# Mutating a minibinder against a YlxR family protein

The target is a YlxR family protein from Actinomycetes, or possibly one domain of it.

Target sequence: MVIRTCVGCRQRADKSTLVRVVARREGTEWSVLPDARGTLPGRGAYLHPSPECLDLAIRRRAFGRALRVEGRLTTDALGALFAQNQDQST

Starting minibinder: GKKEEERFLAKKFNKNLFLLKTAVREGDEGELRSYMRKLRRVYRKFKRISRNERLVRRQLRRFRRVMRKGLKNPRLRRVVERFLKSQ

In silico complex, binder last:
Amino acid sequence: MVIRTCVGCRQRADKSTLVRVVARREGTEWSVLPDARGTLPGRGAYLHPSPECLDLAIRRRAFGRALRVEGRLTTDALGALFAQNQDQST
Amino acid sequence: GKKEEERFLAKKFNKNLFLLKTAVREGDEGELRSYMRKLRRVYRKFKRISRNERLVRRQLRRFRRVMRKGLKNPRLRRVVERFLKSQ
């Protein structure tokens, strides 16, 4: 069992319940992307795949600090995945 | 206890469903196959221990919805069809 901390809610959780995310440079800004295989290069962070944890991470500006990037950062790619399917909390 | 295991499996299901959605969006056949297999395993465990039939039906509906999107993608269609046959 491997434990990681969600950058949104700051709770410790089994890594098998978290999504690794990385920053990728896209023009003049960074885009936060999911790393399904866990093999993308660069600093990673872990997030519960929920709108609540995404919102917390955005409000706390946690991605820039956790991913060690400076400048403009967008989370549109992550947000789009939640909009595709309505996640119903359990 | 059983409630804690059910909650854990639900979270594991959500993570793997999110990654399945990513594989469909990217057209990634290998990832799609991998996460469909993993989701089936997690779903079966969840179904065995959960007493909440509504939640069980919801999880299956969510899984099927993503697979239907995979069927619409020419790159992924064969993989999804083969998976559905393999019961």

All structures and binding effects described here are computed predictions, not laboratory measurements.

## L19F

Leu19, on the binder's first helix, rests against the target's Val19 and Ala36. On a first look, L19F is predicted to hurt binding badly, so the starting design stays. The candidate cannot be placed reliably on the target. Phenylalanine is still hydrophobic, so the likely problem is shape: a rigid ring may not fit where leucine does.

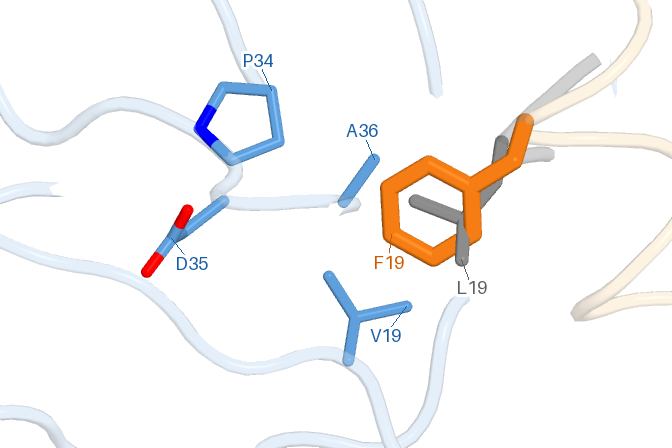
L19F near target Val19, Pro34, Asp35 and Ala36, with the old side chain in gray, the new one in orange and target residues in blue. Each close-up shows one of several predicted models, with close polar atoms joined by dashes; the text counts only contacts that most of the models share.

## K12V

Lys12, on the same binder helix, only grazes the target's Ser16 and Thr17. K12V is expected to leave affinity intact and is not kept. Valine grazes the same residues, suggesting that the lysine contributes little here. A hydrogen bond from binder Arg25 to the backbone of target Ala77 also disappears, at no apparent cost.

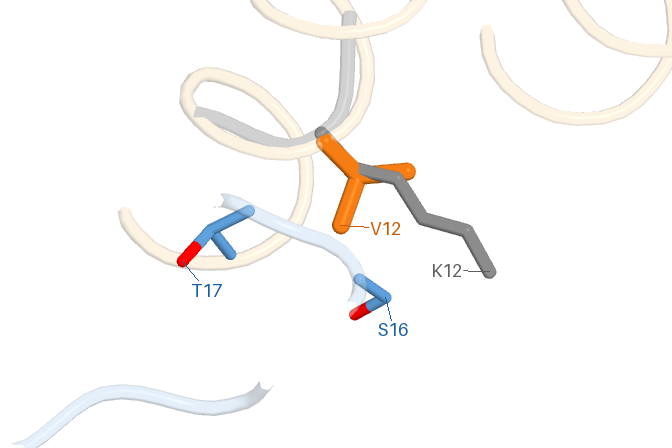
K12V beside target Ser16 and Thr17.

## E53P

Glu53, in the binder's third helix, makes no lasting contact with the target. The E53P substitution is predicted to be neutral for affinity and is set aside. Proline makes no contact either. It often disrupts helices, but this position lies near the helix's start, where it is usually easier to accommodate.

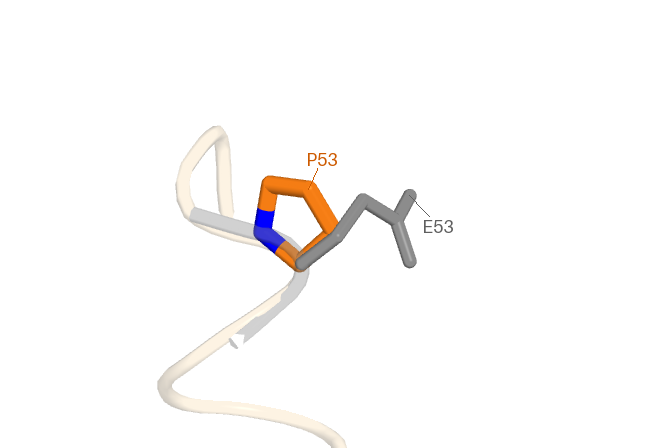
E53P, with no target residue close enough to draw.

## I49V

Ile49 belongs to the binder's second helix and has no regular partner on the target. Incorporating I49V should not alter modelled affinity, and isoleucine stays. Valine also remains clear of the target, so trimming a methyl group probably changes little.

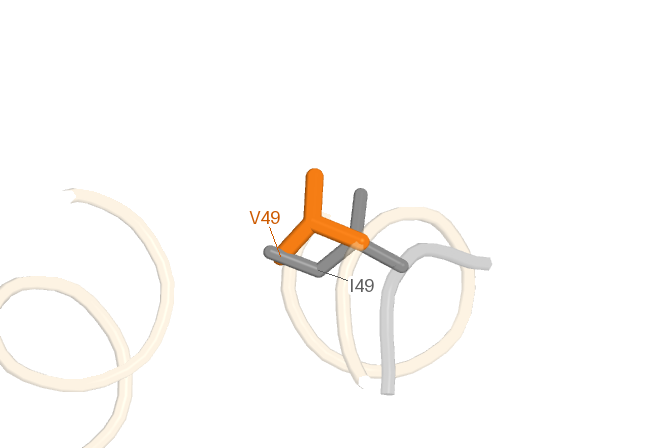
I49V, with no target residue within drawing range.

## F8R

Phe8, early in the binder's first helix, lies against the target's Asp14 and Thr17. With F8R in place, predicted binding falls sharply, and the mutation is dropped. No dependable arrangement of the complex emerges. Arginine could in principle pair with Asp14, but a flexible, charged chain seems a poor substitute for the flat, nonpolar ring.

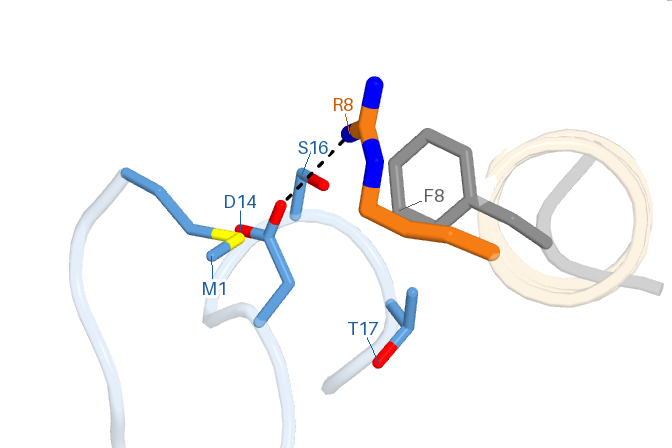
F8R among target Met1, Asp14, Ser16 and Thr17.

## K11T and K21I

Both positions are on the binder's first helix. Lys11 touches target Thr17, while Lys21 hydrogen-bonds to the backbone of target Leu81 and leans on Asn85. At first pass, the pair is predicted to hurt binding, and neither mutation is kept.

Thr11 still meets target Thr17, and Ile21 sits against Leu81 and Asn85, but its side chain cannot hydrogen-bond. Binder Lys15 and Leu17 gain contacts, while Phe18 loses target Pro49, Leu19 loses target Val19, and Arg25 loses its bond to Ala77. The missing Lys21 bond and looser hydrophobic fit are plausible causes, though the two mutations cannot be separated.

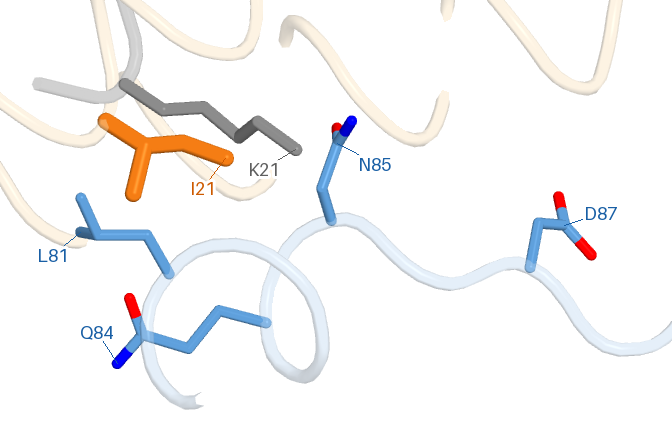
K21I near target Leu81, Gln84, Asn85 and Asp87.

## K12S and D28Y

Binder Lys12 skims the target's Ser16 and Thr17, and Asp28, in the loop after the first helix, just reaches target Arg37. Together, K12S and D28Y are expected to lower affinity greatly and are discarded. The candidate has no convincing position on the target. Since position 12 accepts valine, suspicion falls on exchanging a small acid for a bulky ring near an arginine, but that remains an inference.

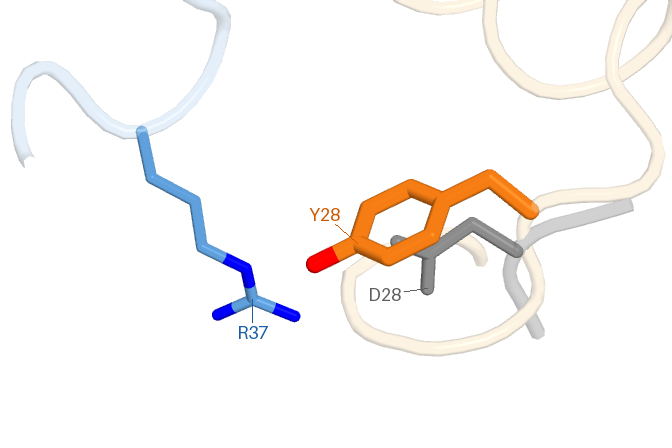
D28Y beside target Arg37, with the variant overlaid on the earlier design's pose.

## L55K

Leu55, on the binder's third helix, does not consistently touch the target. The L55K substitution is computed to be neutral for affinity and is not adopted. Lysine finds no partner either. The bond from binder Arg25 to target Ala77 again vanishes without a penalty, suggesting that it is dispensable.

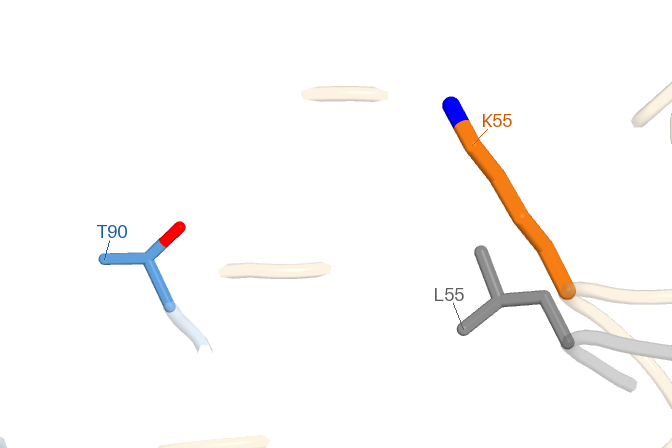
L55K with target Thr90.

## L17H

Leu17 sits on the binder's first helix without a stable target contact. Incorporating L17H is predicted to boost affinity, making this candidate the best design so far. Histidine just brushes target Asn85. A polar ring may suit that amide neighbor better than leucine does, but so faint a contact does not really explain the gain.

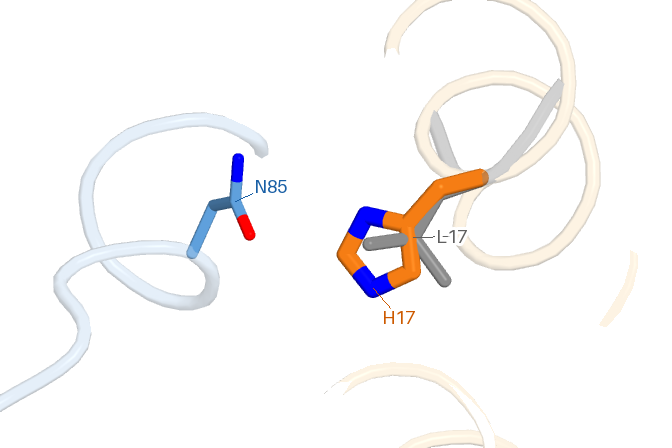
L17H next to target Asn85.

## E31V

Glu31, on the binder's second helix, lies along target Arg37 and forms a salt bridge with it. With E31V in place, predicted binding rises, and the mutation joins L17H in the best design so far. Valine gives up the salt bridge but stays against Arg37. Exposed ion pairs often yield little because both charges must shed water, and a compact nonpolar group may do better against the arginine's hydrocarbon stem.

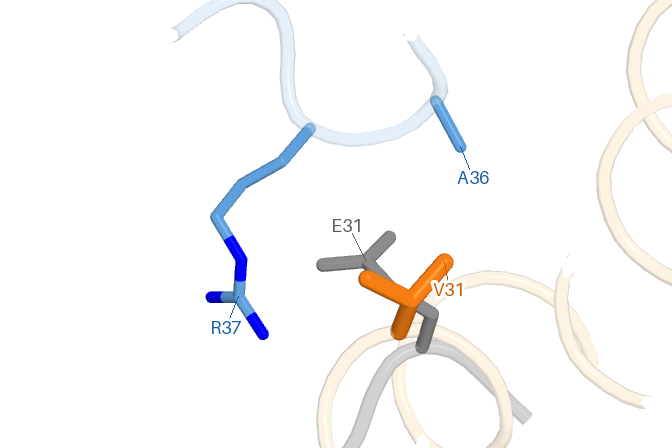
E31V beside target Ala36 and Arg37.

## K12Q and L19P

In the best design so far, binder Lys12 now rests on target Ser16, and Leu19 still meets target Val19 and Ala36. A first assessment predicts that K12Q with L19P hurts binding severely, so both are rejected. The complex cannot be modelled with any certainty. Proline is the likelier culprit, since in mid-helix it breaks backbone hydrogen bonding as well as removing leucine's contact surface, but it is not tested alone.

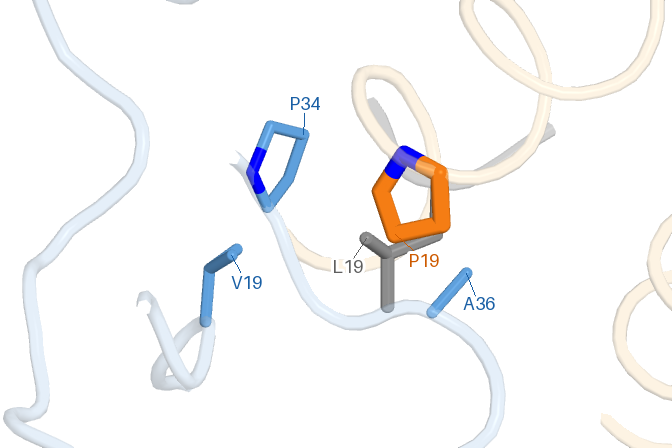
L19P near target Val19, Pro34 and Ala36, with the variant overlaid on the earlier design's pose.

## R61H

Arg61, on the binder's third helix, forms a salt bridge with target Asp87 in the best design so far. R61H is expected to preserve affinity and is not carried forward. Histidine makes no lasting contact, and binder Tyr35 no longer lies against target Ala36. The ion pair, close to the end of the target chain, apparently adds little.

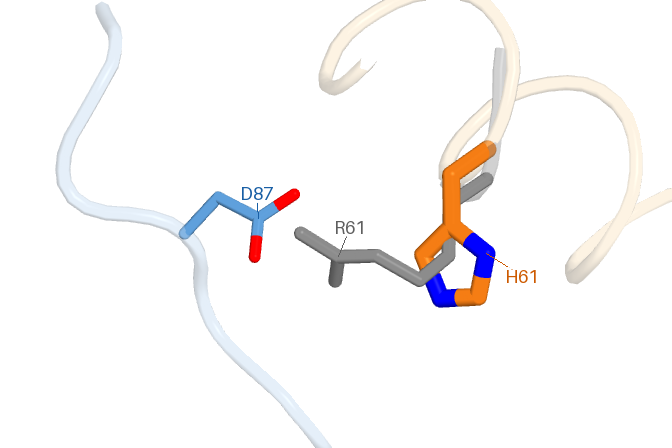
R61H near target Asp87.

## R25D

Arg25, late in the binder's first helix, now lightly touches the target's Ala77, Ala80 and Leu81. The R25D substitution reduces predicted affinity, so arginine stays. Aspartate only grazes target Gln84. Binder Val31 picks up target Ala36, but binder Lys15 loses its hydrogen bond to the backbone of the target's own Lys15. Arginine's long stem can probably cover this nonpolar stretch of helix in a way that a short acid cannot.

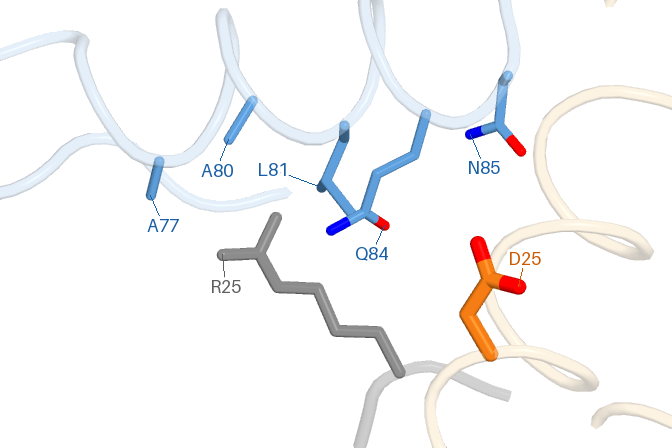
R25D alongside target Ala77, Ala80, Leu81, Gln84 and Asn85.

## F8W and L19I

Binder Phe8 covers the target's Asp14 and Thr17, and Leu19 contacts target Val19 and Ala36. Incorporating F8W and L19I is predicted to reduce affinity substantially, and neither is retained.

Trp8 only skims target Asp14, Ser16 and Thr17, although Ile19 keeps leucine's partners. Binder Lys15 loses its bond to the backbone of target Lys15, and Tyr35 lets go of target Ala36 entirely. The larger ring, the β-branched isoleucine or both may keep the binder from seating properly.

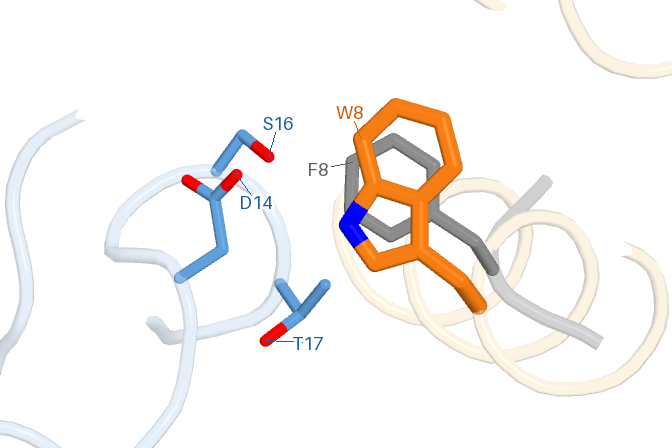
F8W near target Asp14, Ser16 and Thr17.

## K12F and D28N

Binder Lys12 lies against target Ser16, and in the best design so far Asp28 forms a salt bridge with target Arg37. With K12F and D28N in place, predicted binding falls steeply, and both are dropped. No trustworthy complex is obtained. Asparagine removes the charge facing Arg37, which may matter more now that Glu31 is gone, while phenylalanine could crowd Ser16. Either could be responsible.

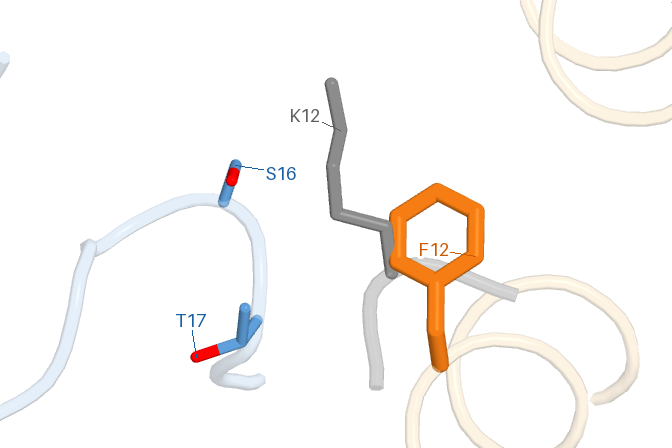
K12F beside target Ser16 and Thr17.

## K11G and T22V

On the binder's first helix, Lys11 touches target Thr17 and Thr22 touches target Pro34. On first inspection, K11G with T22V is predicted to help binding, and both enter the best design so far.

Gly11 hardly reaches Thr17, while Val22 keeps Pro34 and adds target Leu81. A salt bridge from binder Arg65 to target Asp87 is lost. Exchanging threonine's hydroxyl for a methyl group between nonpolar neighbors is an attractive explanation, but the gain belongs to the pair.

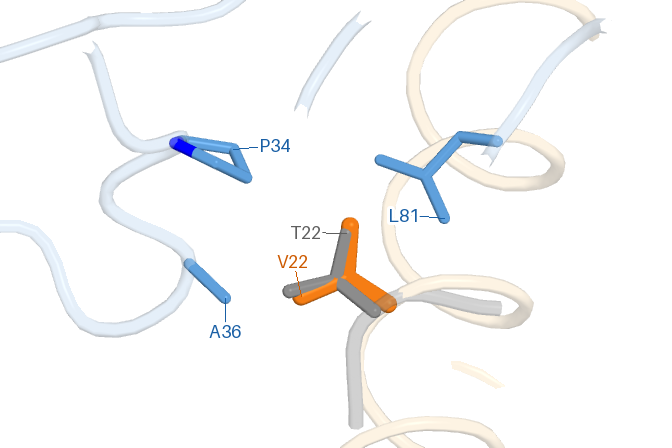
T22V among target Pro34, Ala36 and Leu81.

## K15R and Y35N

Binder Lys15, on the first helix, hydrogen-bonds to the backbone of target Lys15 and Leu18 and lies along Ser16, Thr17 and Leu18. Tyr35, on the second helix, rests on target Ala36 and bonds to its backbone. K15R with Y35N is expected to leave affinity unchanged, and the pair is not kept.

Arg15 preserves lysine's contacts except the bond to target Lys15, whereas Asn35 no longer engages the target. Binder Val31 gains target Ala36, and Lys21 slips off target Asn85. The lost contacts may be inessential, or the changes may offset each other.

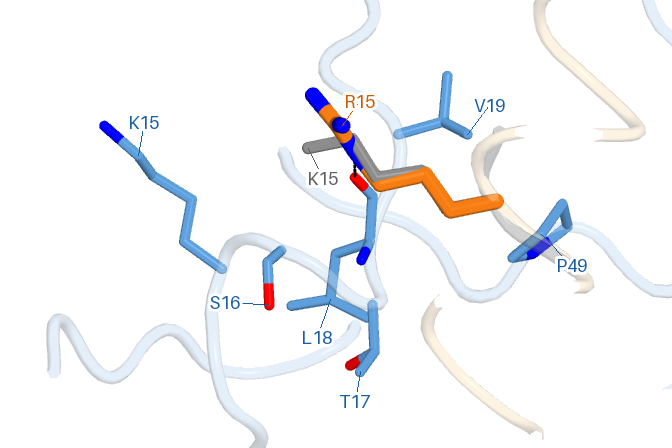
K15R near target Lys15, Ser16, Thr17, Leu18, Val19 and Pro49.

## The resulting design

The best design overall carries K11G, L17H, T22V and E31V. Its predicted binding is far better than that of the starting design, and its interface is modelled with confidence.

Final sequence: GKKEEERFLAGKFNKNHFLLKVAVREGDEGVLRSYMRKLRRVYRKFKRISRNERLVRRQLRRFRRVMRKGLKNPRLRRVVERFLKSQ

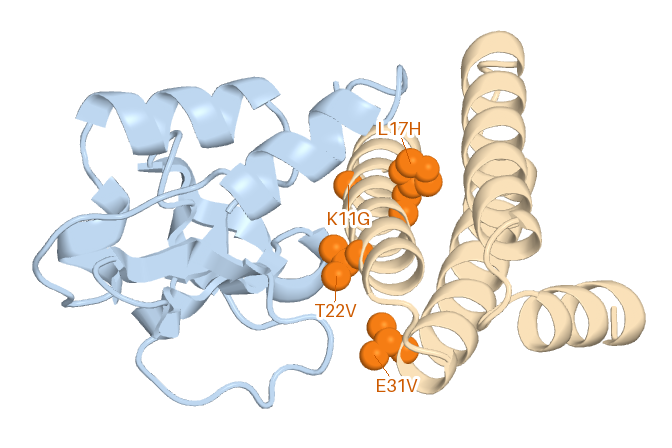
The whole final complex, with the target in pale blue, the binder in pale orange and side chains that differ from the start as orange spheres.

## What this target wants from a binder

The predictions favor a first helix that presents well-fitted hydrophobic side chains. Binder Phe8 covers target Asp14 and Thr17, Leu19 meets Val19 and Ala36, and Val22 spans Pro34 and Leu81. Phe18, never mutated here, lies against target Val19, Pro49, Leu78, Leu81 and Phe82. Every candidate that alters Phe8 or Leu19 is predicted to bind far worse, although only F8R and L19F are tested singly.

Around this core, the models favor long, basic side chains. Binder Lys15 bonds to the backbone of target Lys15 and Leu18, Lys21 bonds to the backbone of Leu81, and Arg25 rests on Leu81. From the third helix, Lys69, also unmutated, bonds to the backbone of target Gln84 and to Asn85. At binder position 17, histidine is preferred to leucine for reasons that remain unclear.

Near target Arg37, the favored arrangement is a nonpolar Val31 and an acidic Asp28, though Asp28 is only ever changed together with Lys12. Binder Tyr35 bonds to the neighboring Ala36 backbone but may be replaceable. The mutations tried at binder positions 49, 53, 55 and 61 make little predicted difference.

The predictions argue against arginine at binder position 8, a bulky ring at 19 and a short acid at 25. With less certainty, they also discourage proline in the middle of the first helix and giving up the hydrogen bond of Lys21 or the charge of Asp28.